Q: The target is a peptide synthase from Legionella quinlivanii, possibly a single domain of it.

Target sequence: MNTQQFNTLIADEEIPDGLIDSLQKCWLELFNSTSIDLNESFFHLGADSITVLKLLFRIQQQFGIRLVFRDIFENPTINLQAHLIKCKTHELS

Starting nanobody: QVQLVESGGGLVQAGGSLRLSCAASGFIDNILQMRWYRQAPGKEREWVAAILVPTGIIYYADSVKGRFTISRDNAKNTVYLQMNSLKPEDTAVYYCNVKVLIEPFDEEDYWGQGTQVTVSA

Here is the predicted structure of the unmutated complex.
Amino acid sequence: MNTQQFNTLIADEEIPDGLIDSLQKCWLELFNSTSIDLNESFFHLGADSITVLKLLFRIQQQFGIRLVFRDIFENPTINLQAHLIKCKTHELS
Amino acid sequence: QVQLVESGGGLVQAGGSLRLSCAASGFIDNILQMRWYRQAPGKEREWVAAILVPTGIIYYADSVKGRFTISRDNAKNTVYLQMNSLKPEDTAVYYCNVKVLIEPFDEEDYWGQGTQVTVSA
Repeated sequence: MNTQQFNTLIADEEIPDGLIDSLQKCWLELFNSTSIDLNESFFHLGADSITVLKLLFRIQQQFGIRLVFRDIFENPTINLQAHLIKCKTHELS
Repeated sequence: QVQLVESGGGLVQAGGSLRLSCAASGFIDNILQMRWYRQAPGKEREWVAAILVPTGIIYYADSVKGRFTISRDNAKNTVYLQMNSLKPEDTAVYYCNVKVLIEPFDEEDYWGQGTQVTVSA
């Protein structure tokens, strides 16, 4: 196994095409913004509990994944949430 | 209520191909995901592939990536699994699953009866 194959097996192939873009779109709409860094904290953007509820429902609508407040608190960035959504996609309801 | 009917299973030699179908009917207005699972004898059911219906995003388990292709026919509410380069370890009962939005924060899963896939060495 060469270094390039090893890197492919571990890192970038876990996130399906379009997941990060779709999640970023949800965040941009929630904050009425044109740009948000993928490692920016949801809470540093001025989110309150209503904002979290809106995000949770948008994630359910777009990805079919039911998250809770703790999930957003523990995974406050787009990158972290994308990985969480990917991991939960195969779970039985 | 949602009803799912799988078809297309059978016996095939290693290296061969099969195409599974799952037709969804009933109350299908708010489908969130369409998924395939499989269960080999004596093993736990495992996820194989999914389509996130509102976004079109597609996921595969690592064990089938590059060999299996999931697709959907919106007009017929049918999901397919094209299985190529089949291996004996792909032998299992394959189940279709549909996740439906009932209410905000309330979801329900529906399952088909399964279709047997057997891959001989």

A: All structures and binding effects here come from computation rather than experiment.

Q: Numbering each chain sequentially, what does A50F/F105Y do to the nanobody?

A: It is predicted to be strongly deleterious. Originally, A50 in CDR2 grazes target T89, while F105 in CDR3 rests on target L53, L56 and F57. The variant has no reliable pose. Either added bulk or a hydroxyl near those hydrophobic residues could be responsible.

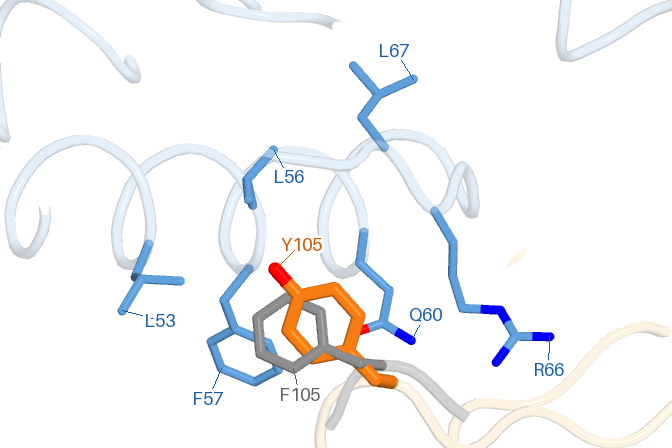
F105Y near target L53, L56 and F57, with the old side chain gray, the new one orange and target residues blue. Only one of the repeated predictions is pictured each time, with dashes for its possible hydrogen bonds; the text counts only contacts that most of the models share.

Q: What about K99N in CDR3?

A: The prediction is strongly deleterious. The lysine only brushes target G64 and S93, which does not explain why asparagine leaves the complex without a dependable pose.

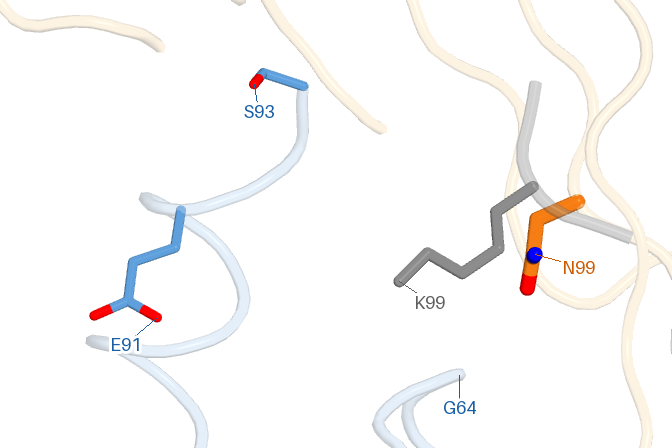
K99N beside target G64, E91 and S93.

Q: And T55Q in CDR2?

A: This substitution is predicted to be highly deleterious. T55 lies against target Q62, and with glutamine the binder cannot be placed confidently. A short, branched side chain may fit here better than a long, flexible one.

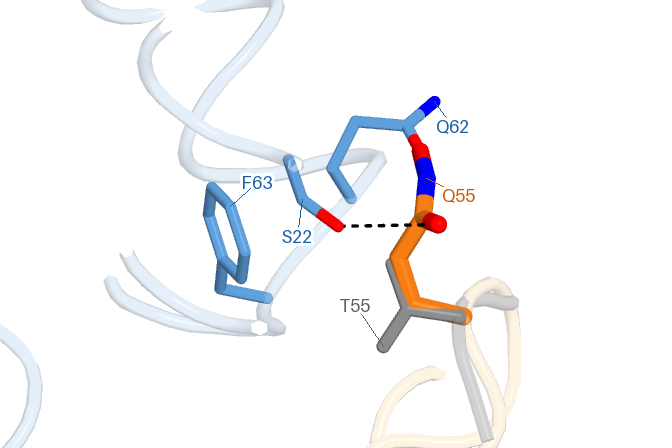
T55Q with target S22, Q62 and F63.

Q: How does L32Y/E107R/D109Q fare?

A: It is expected to be severely deleterious, with an uncertain pose. L32 in CDR1 sits against target Q61 and G64, while in CDR3, E107 hydrogen bonds to target Q60 and D109 to target S93. Removing both acids and placing arginine near target R66 may be unfavorable, though the tyrosine could also contribute.

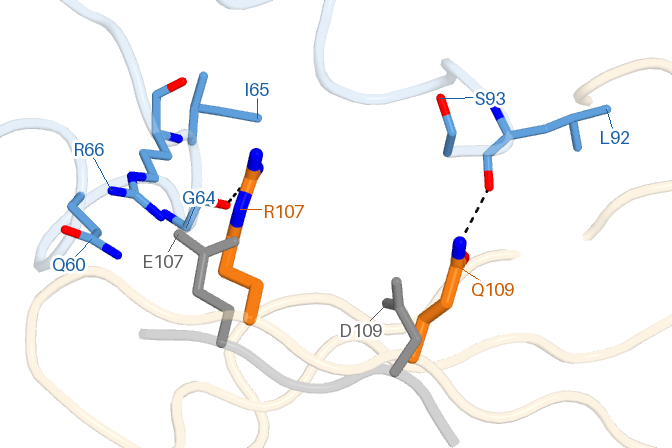
E107R and D109Q near target Q60, R66 and S93.

Q: What happens with E107V/D109E?

A: A strongly deleterious effect is predicted, and no pose is trustworthy. Valine cannot make the side-chain hydrogen bond to target Q60, and the longer glutamate may overshoot target S93.

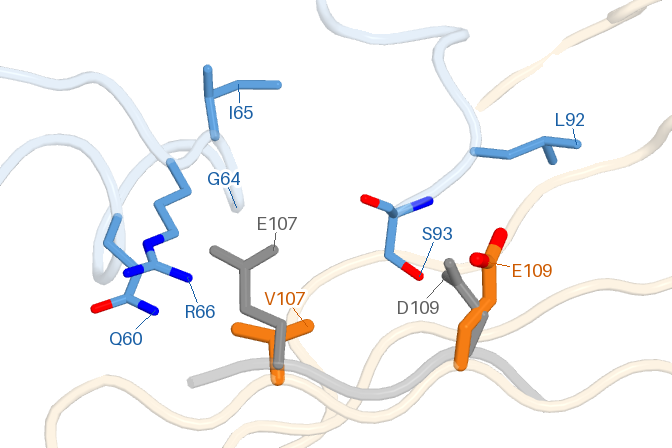
E107V and D109E laid onto the earlier pose, near target Q60, R66 and S93.

Q: And R35S/D109T?

A: The pair is predicted to be highly deleterious. R35 in CDR1 hydrogen bonds to the backbone of target T89 and E91, probably beyond a serine's reach, and threonine may disturb the bond to target S93. With no settled pose, these remain inferences.

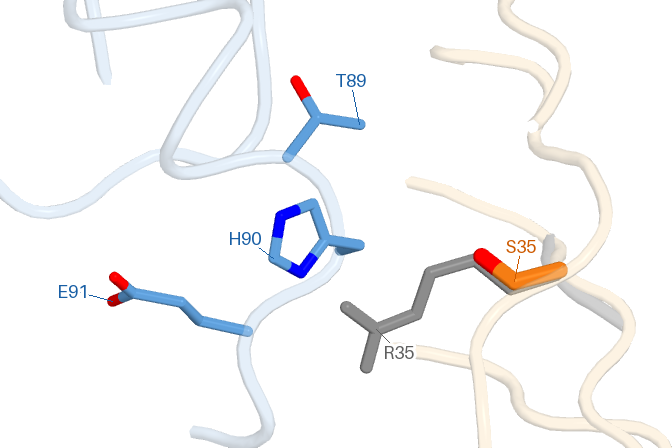
R35S laid onto the earlier pose, beside target T89, H90 and E91.

Q: What does I58L/K99R/L101F do?

A: It comes out strongly deleterious in the prediction. I58 in CDR2 and K99 make only glancing contacts, while L101 in CDR3 leans on target Q60. The larger CDR3 side chains may crowd the interface, but the pose is too uncertain to tell.

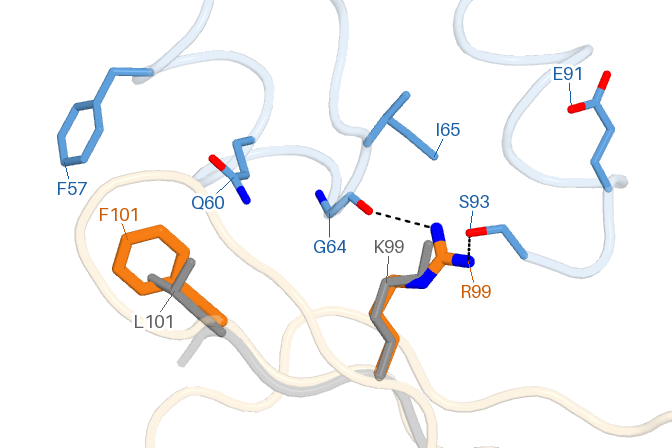
K99R and L101F near target F57, Q60, G64 and S93.

Q: What about E107D alone?

A: It is predicted to be beneficial. Aspartate keeps the glutamate's hydrogen bond to target Q60 and now also lies against target R66, forming a salt bridge. The shorter side chain appears to place the same charge better. This becomes the best design so far.

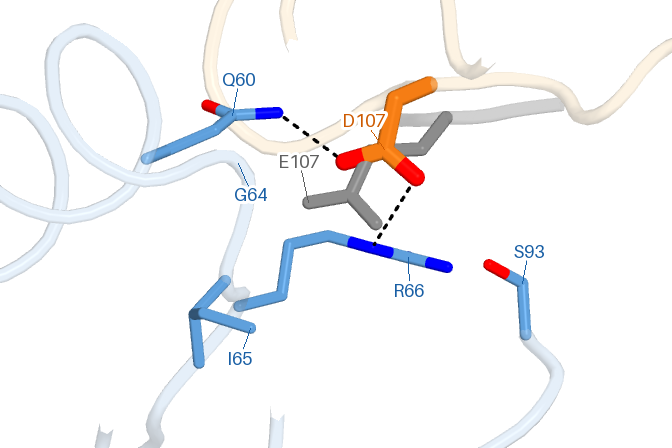
E107D with target Q60 and R66.

Q: On that design, how does I57Q/Y59Q in CDR2 perform?

A: It is predicted to be severely deleterious. I57 covers target P16, G18, L19 and F63, and Y59 covers target P16, L19, K86 and T89. With glutamines the binder adopts another pose, where its Q57 just grazes target V68 and F69 and its Q59 has no lasting contact. Polar amides probably suit that largely hydrophobic patch poorly.

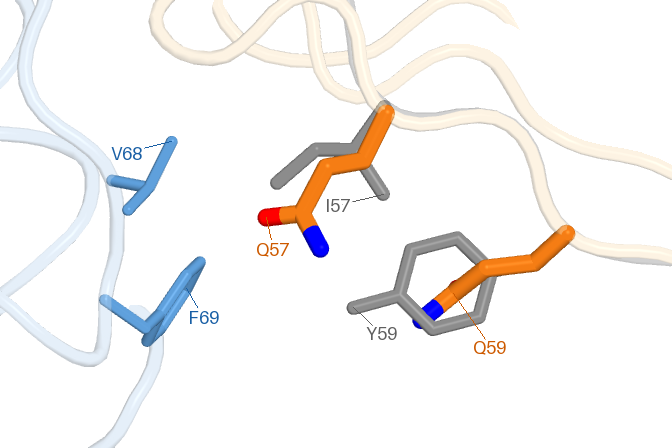
I57Q and Y59Q near target V68 and F69, with the old binder laid onto the new pose.

Q: And L32N/L52F/I58L?

A: A highly deleterious result is expected, with no reliable pose. L52 in CDR2 rests on target F63, where a ring may be too large. L32N also puts a polar group against target Q61 and G64, and I58L alters a marginal contact with target P16, so the cause is unresolved.

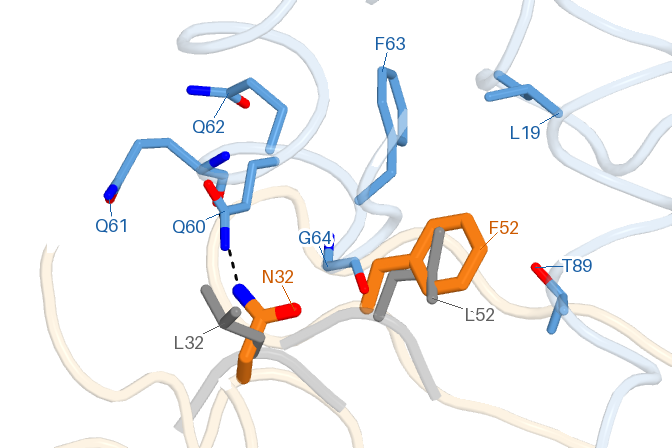
L32N and L52F near target Q61, F63 and G64.

Q: What does L52S/P54K in CDR2 do?

A: The pair is predicted to be beneficial. Serine still touches target F63 and adds a hydrogen bond to its backbone, which leucine's side chain cannot make. K54 lies against target Q62 as the proline did. Binder T55 gains a bond to that glutamine's backbone, while binder Q33 and R35 lose bonds to the target's backbone. A closer-fitting CDR2 may outweigh those losses, though neither substitution is isolated. Both join the best design so far.

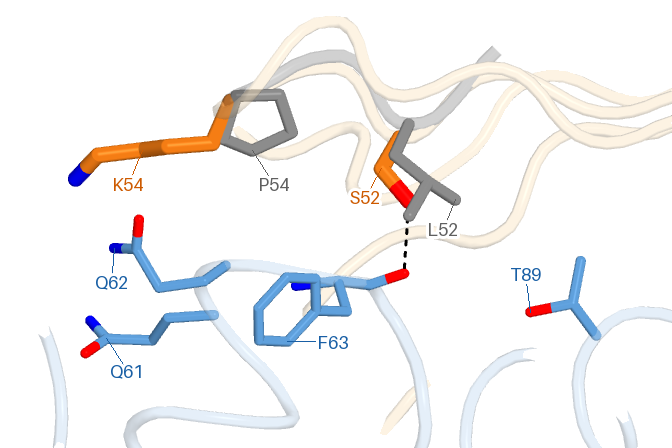
L52S and P54K beside target Q62 and F63.

Q: How about L32G/K99N/F105G?

A: Together they are predicted to be beneficial, and all three carry forward. N99 hydrogen bonds to the backbone of target G64, which the lysine only brushed. G32 gives up most of the leucine's contact. G105 loses the packing on target L53, L56 and F57 but keeps a backbone bond to target Q60; binder D106 gains one too, while D107 loses its bond to Q60.

The glycines may let the loops settle differently. K99N alone is predicted to be deleterious in the starting design, so its effect seems to depend on its surroundings.

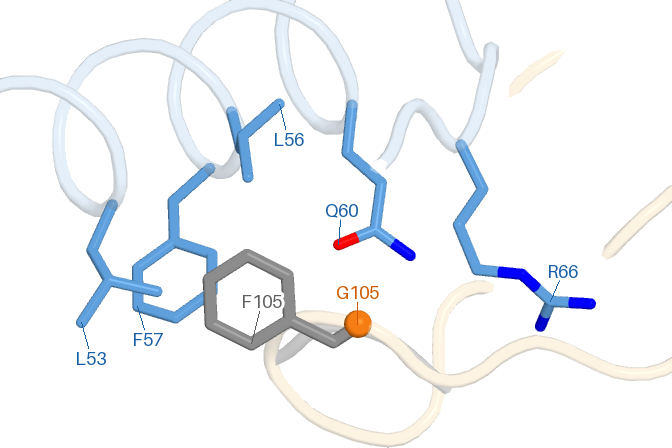
F105G near target L53, L56, F57 and Q60.

Q: From there, what does N30G/Y59F do?

A: It is predicted to be strongly deleterious. F59 touches target P16, K86 and T89 just as the tyrosine does, and position 30 in CDR1 loses only a faint contact with target Q61. The contacts do not explain so large an effect.

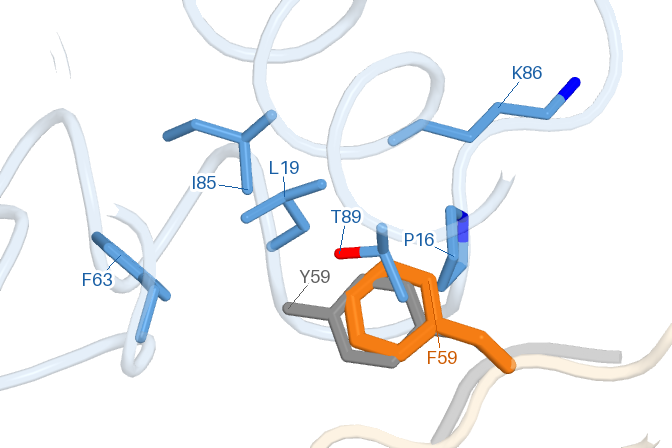
Y59F with target P16, K86 and T89.

Q: And Y59E/L101I/P104V?

A: Here the prediction is severely deleterious. E59 keeps the tyrosine's neighbors and adds a hydrogen bond to target H90. In CDR3, I101 still meets target Q60 and Q61, and V104 still meets target F57. Despite some new contacts elsewhere, binder Q33 loses its bond to target T89, and N99 its bond to target G64. Those losses, or the missing aromatic ring or proline, may be responsible.

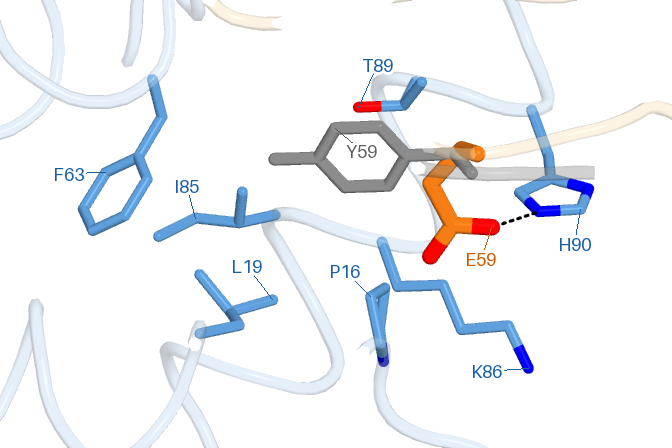
Y59E near target P16, K86, T89 and H90.

Q: What happens with N99K/L101E?

A: A highly deleterious effect is predicted, leaving no dependable pose. Restoring lysine gives up the asparagine that bonds to target G64, and glutamate puts a charge where leucine fits against target Q60 and Q61. Either could matter.

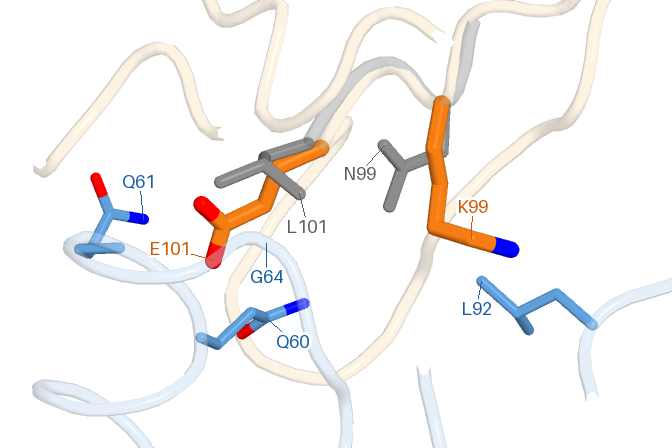
N99K and L101E laid onto the earlier pose, near target Q60, Q61 and G64.

Q: And S52W?

A: It is expected to be strongly deleterious, and the binder cannot be placed reliably. Tryptophan removes the hydroxyl that bonds to the backbone of target F63 and is probably too bulky for that space.

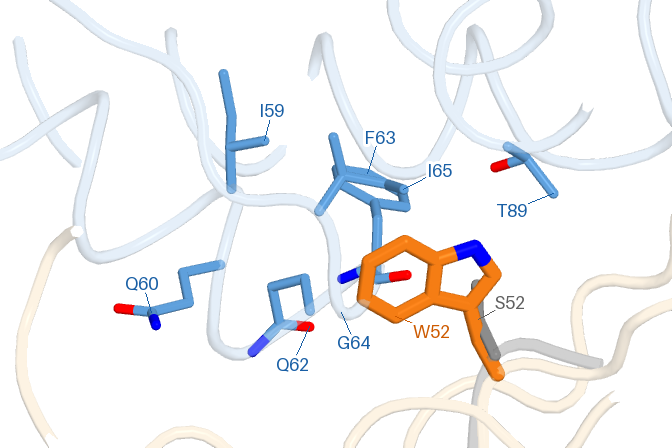
S52W laid onto the earlier pose, near target Q62, F63 and G64.

Q: Which design is best overall?

A: The one carrying L32G/L52S/P54K/K99N/F105G/E107D, which has a confidently modelled interface and is predicted to bind far better than the start.

Final sequence: QVQLVESGGGLVQAGGSLRLSCAASGFIDNIGQMRWYRQAPGKEREWVAAISVKTGIIYYADSVKGRFTISRDNAKNTVYLQMNSLKPEDTAVYYCNVNVLIEPGDDEDYWGQGTQVTVSA

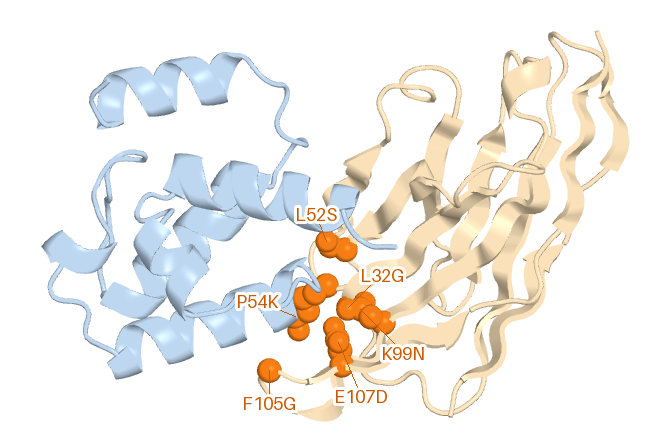
The final complex, with the target pale blue, the binder pale orange and side chains that differ from the start as orange spheres.

Q: What does this target want from a binder?

A: The predictions favor compact polar side chains along the backbone of target Q62 to G64, supplied by binder Q33, S52, T55 and N99, the last in the company of glycines at 32 and 105. They favor a short acid at binder 107 for target R66, and a CDR3 backbone that bonds to target Q60.

Nonpolar packing comes from binder I57 on target L19 and F63, Y59 on target P16, K86 and T89, and L101 and P104 around target F57, Q60 and Q61. The binder's framework helps too, with Y37 and W47 near the target's C-terminus and K65 paired with target E14.

The predictions argue against a bulky ring at binder 52, glutamine at 55, glutamines at 57 and 59 together, and probably removing the acid at 107. Every variant that replaces binder Y59, L101 or D109 also fares worse, though always alongside other substitutions.